The binder covers a largely helical surface of a winged helix DNA-binding domain-containing protein from Actinomycetes. Helices from both ends of the target's sequence line this surface with hydrophobic side chains, interspersed with glutamines and arginines, and a 63-residue minibinder lays two helices against them. All structures and binding outcomes described here are computed, and none has been checked by experiment.

Target sequence: MVHQRVRLGILTVAHQARRVEFGFLRTALGLTAGNLSQHLTVLEKAGLVDIEKGYEGKRARTWLSLTPAGECALREEVAHLKRLIHQIEQGRPAPES

Starting binder sequence: SSELMERIIEVSKLIGRGIRRLYRLEEENDDEDSEEIKRIKRTIKNLIDLFFSLVDEAEEAAQ

Predicted structure:
Amino acid sequence: MVHQRVRLGILTVAHQARRVEFGFLRTALGLTAGNLSQHLTVLEKAGLVDIEKGYEGKRARTWLSLTPAGECALREEVAHLKRLIHQIEQGRPAPES
Amino acid sequence: SSELMERIIEVSKLIGRGIRRLYRLEEENDDEDSEEIKRIKRTIKNLIDLFFSLVDEAEEAAQ
């Protein structure tokens, strides 16, 4: 639950913001740097995010954005959530069993 | 209609607009301590917390 929750948060924020900085994302999600880094490594290895590292002055900055596969994965998660909520709130159109 | 799902989608869009506005303000303003920038950062964090709260609510109701 928590791990899926964090992944959904990362994908959603990155999608809506177009591109998000690691430090901001870490603070906004309430995670440690190590914890966020582990999640991003998993997402990067799965091909869902692009990670770009660079500098702004003397400060290291890490930017992330969704790949096309990441956009597709988020869309699938949103569609699943929509179906779940729809069934619960309206009691249909799922067949009765 | 699904009020919960509509709220989740709306909040997620507000998060994105807030972040893009923050980046624009930081490019135009060298003062990162400005009250507007601080307020926007707080608002974005609150919206992310709300987003998770709504998602948790949906998933708990499904269990």

Each mutant is compared with the template, meaning the best design up to that point, beginning with the starting binder.

If M5I is introduced, binding is predicted to weaken. Met5, in the binder's first helix, lies against target Leu81, Lys82 and Ile85. Isoleucine loses Leu81, probably because its shorter, branched side chain lacks the reach of methionine.

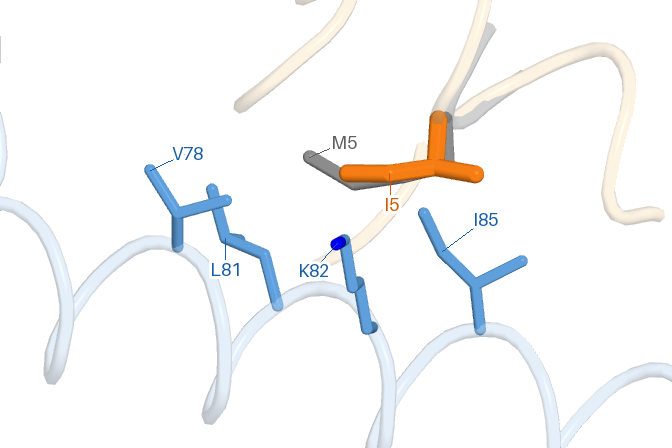
M5I beside target Val78, Leu81, Lys82 and Ile85, with the old side chain in gray, the new one in orange and target residues in blue. Here and below, any dashes link polar atoms that lie close in one sampled model; some don't hold up in repeat predictions, and the text doesn't count them.

On this prediction, S2Y, S12H and Q63I would together make binding much weaker. In the template, Ser2 hydrogen-bonds to target Glu89, Ser12 rests on target Gln16, and Gln63 grazes target Met1. The mutant cannot be placed reliably on the target, so crowding by the rings that replace the serines is only a possible explanation.

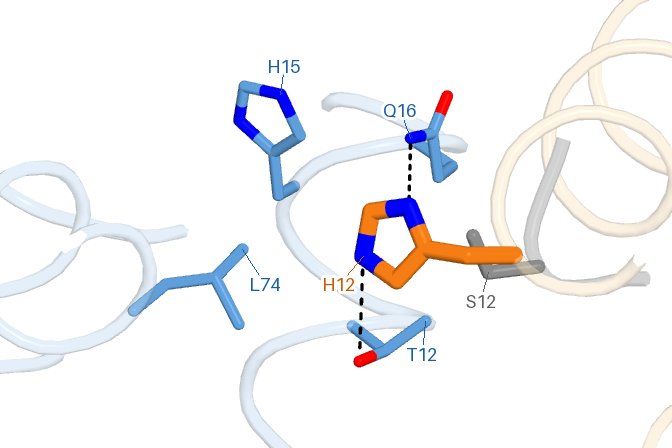
S12H with target Thr12, His15, Gln16 and Leu74.

With F52L, predicted affinity falls far below that of the template. Phe52, in the binder's second helix, spans target Arg5, Gly9 and Leu29, whereas leucine reaches only Arg5. Binder Lys45 gains target Ala28, but binder Arg20 leaves target Ala17. In this template, the ring may be needed to fill the space over the glycine.

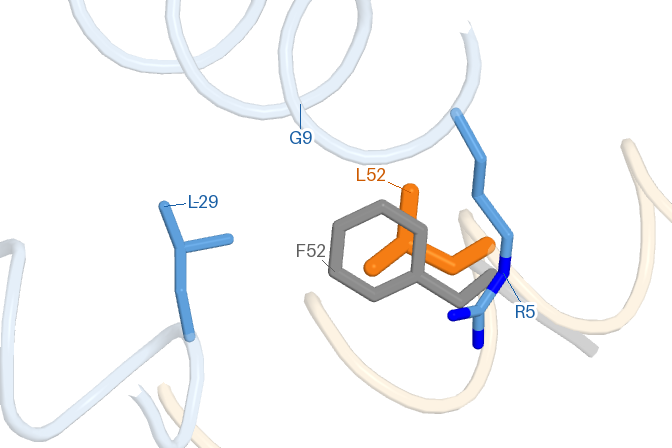
F52L with target Arg5, Gly9 and Leu29.

The binder is altered by V55F, A58G and A61V, and its modelled grip is greatly loosened. The original residues meet target Leu8, Ile85 and Ile88, respectively, and the mutant has no dependable binding position. Phenylalanine could be too bulky here and glycine could destabilize the helix, but their effects cannot be separated.

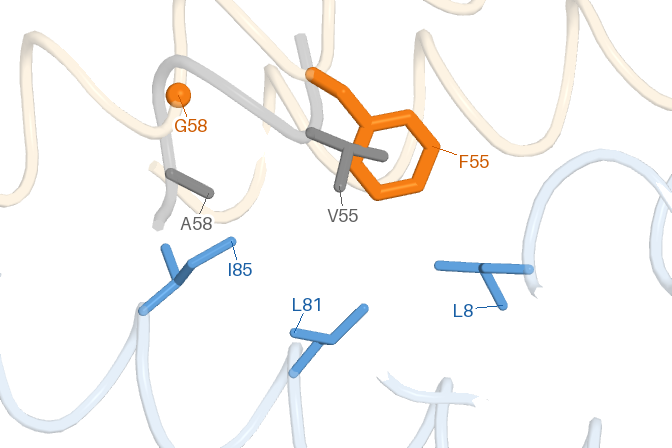
V55F and A58G with target Leu8, Leu81 and Ile85.

If G16P, K45L, I48V and E59S are introduced, binding is expected to suffer severely. Binder Ile48 sits against target Val13 and Ala28, while the other replaced residues only skim the surface. The mutant's placement is uncertain. Proline, which interrupts helical hydrogen bonding, is a plausible but unproven cause.

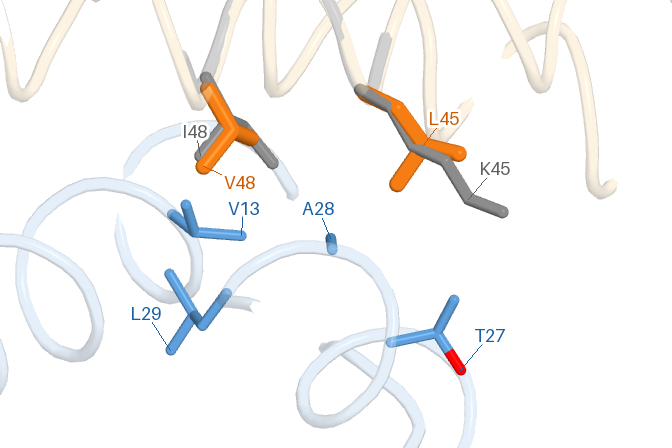
K45L and I48V with target Val13, Thr27, Ala28 and Leu29, the mutant superimposed on the template's pose.

According to the prediction, I19F would make binding much stronger. Binder Ile19 touches target Ala17 and Phe24, and phenylalanine keeps both while extending to Val13 and Val20. The larger ring appears to fill this hydrophobic patch more completely. Binder Tyr23 also gains a hydrogen bond to the backbone of target Arg19, and binder Lys41 meets target Phe24, although binder Ser12, Arg20 and Leu22 lose some packing. This mutant becomes the template.

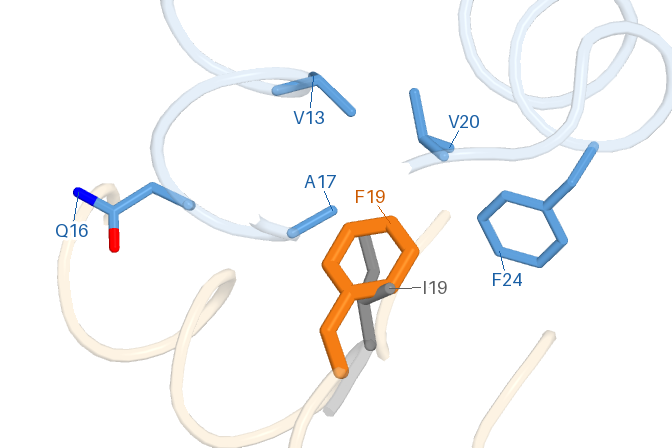
I19F with target Val13, Gln16, Ala17, Val20 and Phe24.

For K13A, G16E, E32G and D56W, computed affinity is sharply diminished. Binder Asp56 forms a salt bridge with target Arg5, and tryptophan can lie against that arginine but cannot pair with its charge. The new Glu16 meets target Gln16, Ala13 and Gly32 make no lasting contact, and target Leu81 exchanges binder Met5 for Val55. The broken salt bridge is a likely contributor, though it is not tested alone.

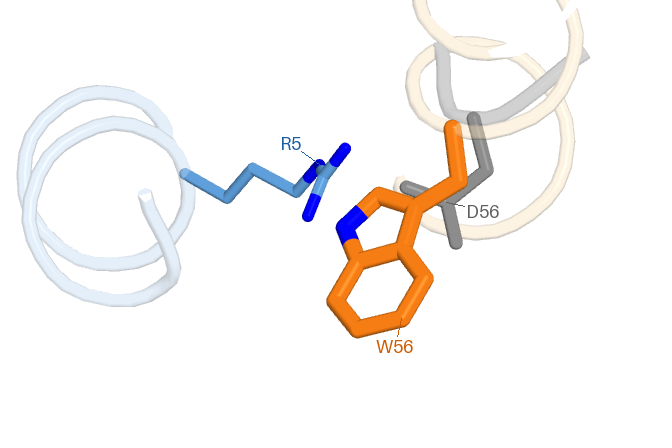
D56W with target Arg5.

The binder receives S2V, L4W and I44W, and its predicted hold becomes far looser. In the template, Ser2 just reaches target Glu89, Leu4 contacts target Ile85, and Ile44 contacts target Phe24. The tryptophans may not fit where aliphatic side chains did, but there is no trustworthy model of the complex to show this.

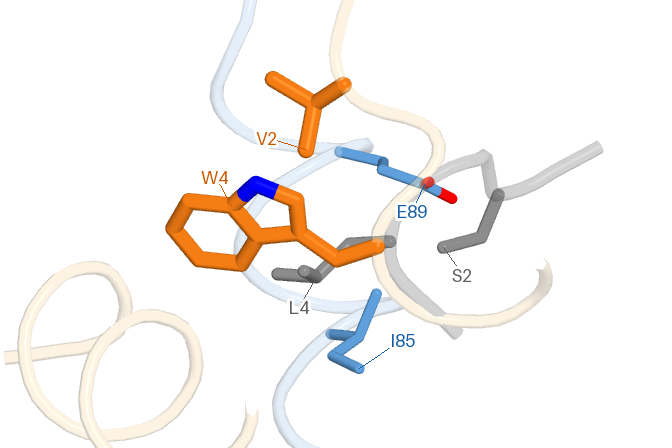
S2V and L4W with target Ile85 and Glu89, the mutant superimposed on the template's pose.

If I15M, R20E and Y23I are introduced, the predicted result is a large impairment of binding. Binder Met15 adds target Thr12 to the existing contact with Gln16. Glu20 removes the positive charge that binder Arg20 held near target Arg18, yet finds no stable partner. Ile23 loses the tyrosine's hydrogen bonds to the backbone of target Ala17 and Arg19, and binder Phe19 shifts from target Val20 toward Gln16. Any relief of charge repulsion seems to be outweighed by these losses.

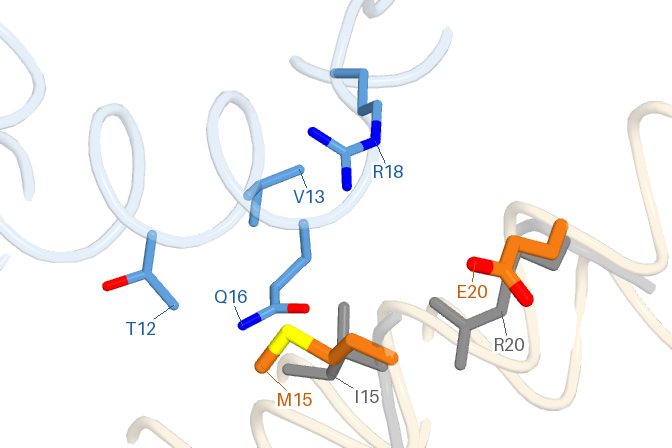
I15M and R20E with target Thr12, Val13, Gln16 and Arg18.

On this prediction, I48V, A58V and E59Y would make binding stronger. Binder Glu59 touches only target Met1, whereas tyrosine lies across Gln4, Arg5, Leu81 and Leu84, bridging helices from opposite ends of the target's sequence. Binder Val58 keeps the alanine's contact with target Ile85 and adds Leu81 and Leu84. Binder position 48 trades target Val13 for Ala28, and binder Lys45 gains target Thr27. The broader packing at positions 58 and 59 plausibly explains the gain, and all three replacements pass into the template.

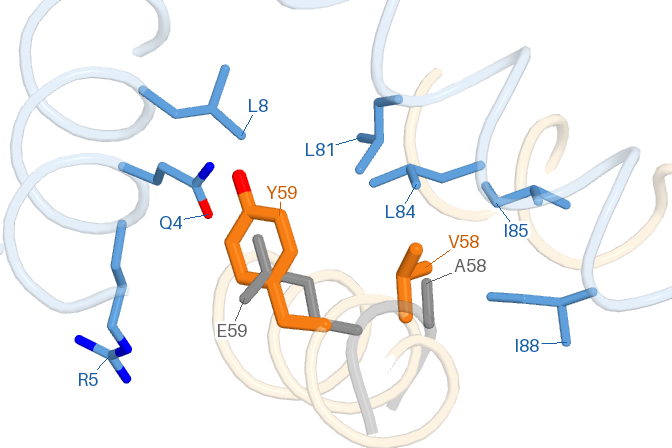
A58V and E59Y with target Gln4, Arg5, Leu8, Leu81, Leu84, Ile85 and Ile88.

With M5H, G16Q, K45D and V48F, expected affinity drops far below the template's. Binder Gly16 is marginal to the interface, but Met5 covers target Leu81, Lys82 and Ile85, Lys45 meets target Thr27 and Ala28, and Val48 shares Ala28. Several packed positions thus change shape or charge at once, and the mutant's position is too uncertain to tell which matters.

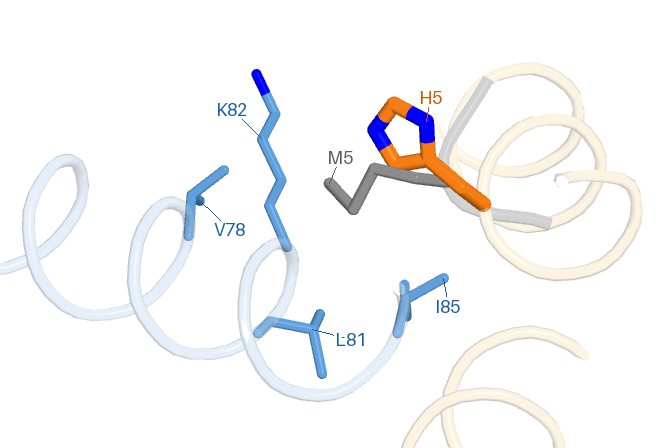
M5H with target Val78, Leu81, Lys82 and Ile85.

The binder is altered by M5L, E32P, F52N and Y59F, and its computed grip stays about as it was. Leu5 and Phe59 both lose target Leu81, though the ring retains target Gln4, Arg5 and Leu84 and adds Met1. Asn52 leaves target Arg5 and only brushes Gly9 and Leu29. Pro32 removes a negative charge near target Glu56, which may help offset these losses, as may new contacts from binder Arg20, Tyr23 and Val48. The template is kept.

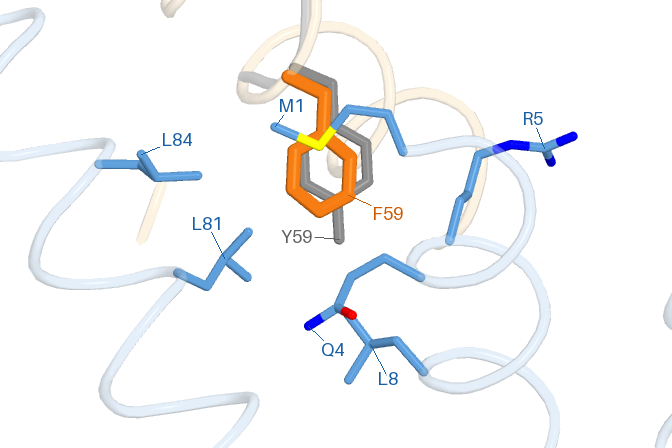
Y59F with target Met1, Gln4, Arg5, Leu8, Leu81 and Leu84.

If L4A is introduced, essentially no change in binding is predicted. Alanine scarcely reaches target Ile85, on which the leucine rests, and binder Val58 loses target Leu84. Meanwhile, binder Ser12 and Tyr23 gain hydrogen bonds and Val48 regains target Val13. The leucine's contact appears dispensable, but the replacement is not carried forward.

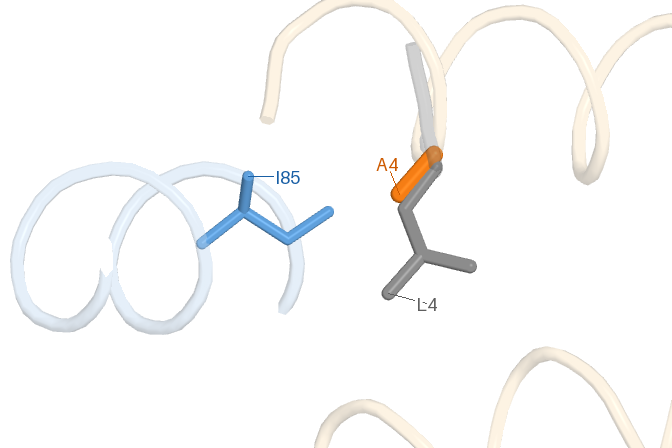
L4A with target Ile85.

As modelled, R39K would make binding no different to speak of. Neither side chain engages the target consistently, and the positive charge is conserved. Binder Tyr23 gains a hydrogen bond to the backbone of target Ala17 without evident benefit, and the template stands.

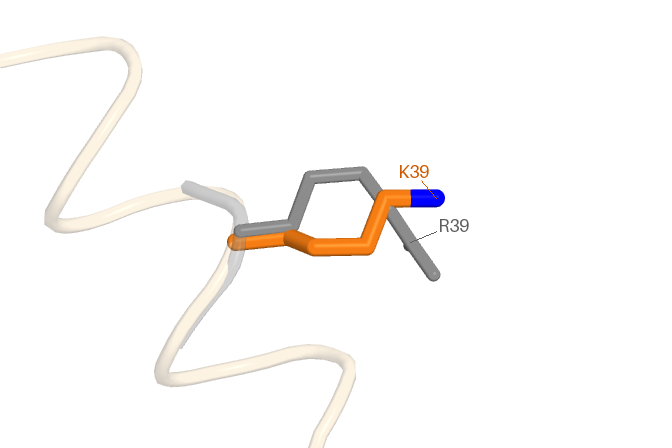
R39K, with no target residue near enough to be drawn.

For F19L, Y59V and Q63D, predicted affinity is greatly diminished. Binder Leu19 keeps target Ala17 and Phe24 but gives up Val13 and Val20. Val59 reaches only target Met1, abandoning the tyrosine's bridge between helices, and Asp63 loses a faint contact with that methionine. New hydrogen bonds from binder Arg20 and Tyr23 do not compensate, which suggests that one or both of the removed rings are important.

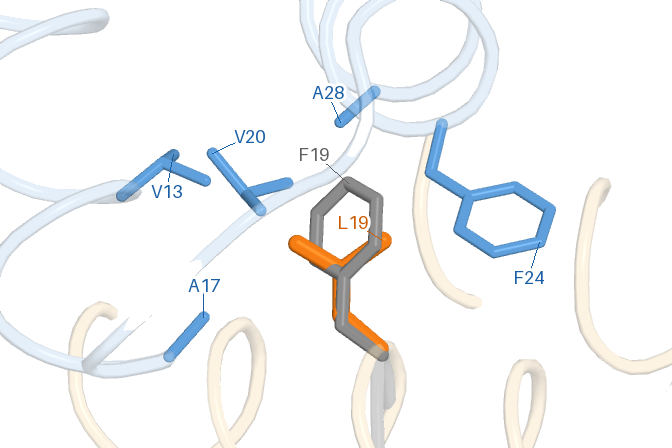
F19L with target Val13, Ala17, Val20, Phe24 and Ala28, the template superimposed on the mutant's pose.

The binder receives I44Q, and its modelled hold is loosened. Ile44 sits against target Phe24, whereas glutamine leaves that ring and merely grazes target Ala28. Although binder Ile15 and Arg20 gain contacts, a polar amide seems a poor substitute for a hydrocarbon beside this aromatic surface.

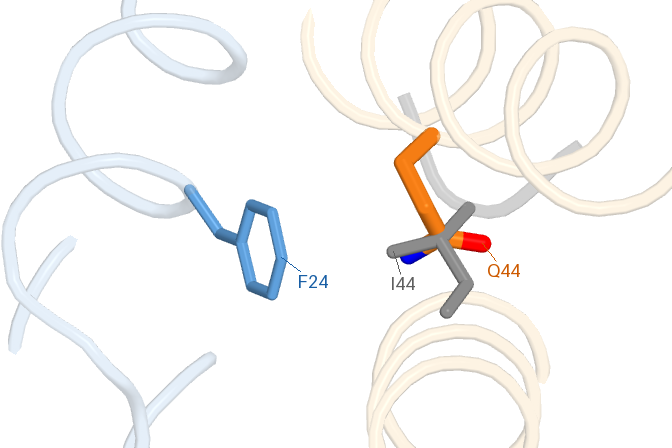
I44Q with target Phe24.

If L4I, E32P, I40Q and F52L are introduced, binding is predicted to improve, and the mutant becomes the template. Ile4 preserves the contact with target Ile85, Pro32 removes the like charge near target Glu56, and position 40 stays out of the interface. Leu52 again keeps only target Arg5. Binder Ser12 and Ile15 now engage target Gln16, and Tyr23 hydrogen-bonds to the backbone of target Ala17, but these contacts do not single out a cause. F52L, so damaging in the starting binder, may be tolerated because Phe19 and Tyr59 now support the interface.

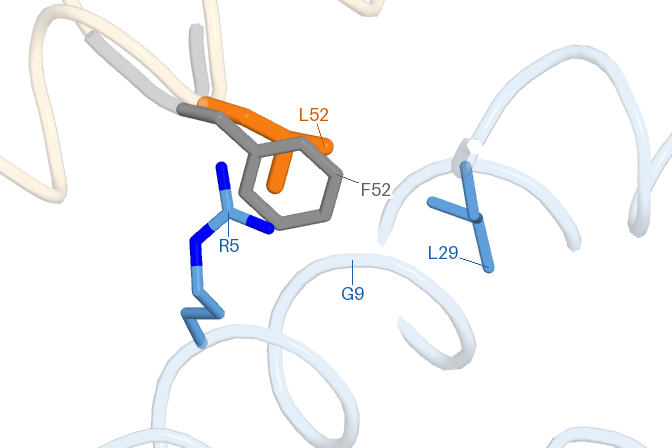
F52L in this mutant, with target Arg5, Gly9 and Leu29.

This mutant is the best design overall. It carries L4I, I19F, E32P, I40Q, I48V, F52L, A58V and E59Y, has a confidently modelled interface, and is predicted to bind far better than the starting binder.

Final binder sequence: SSEIMERIIEVSKLIGRGFRRLYRLEEENDDPDSEEIKRQKRTIKNLVDLFLSLVDEVYEAAQ

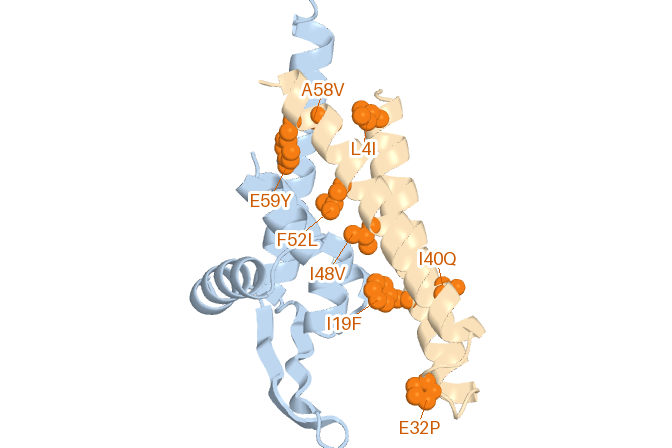
The final complex, with the target in pale blue, the binder in pale orange and side chains that differ from the start as orange spheres.

The predictions favor a binder that covers two hydrophobic regions of this target. The first, around target Val13, Ala17, Val20 and Phe24, prefers phenylalanine at binder position 19, the only gain traced to a single replacement, supported by an aliphatic side chain such as Ile44. The second, around target Leu81, Leu84 and Ile85, suits a long, flexible methionine at binder position 5 and, on the evidence of combined replacements, valine at 58 and an aromatic ring at 59. The favored designs also keep binder Asp56 paired with target Arg5 and binder Tyr23 hydrogen-bonded to the target backbone. Binder positions 4 and 39 tolerate the modest changes tried singly, while the need for a ring at 52 depends on the rest of the design.

The predictions disfavor a shorter, branched side chain at binder position 5 and a polar one at 44. Less certainly, because the replacements come in groups, they argue against shrinking the rings at 19 and 59, removing the polar contacts at 23 and 56, placing proline or glycine within a helix, and putting bulky aromatics at already packed positions such as 44, 48 and 55.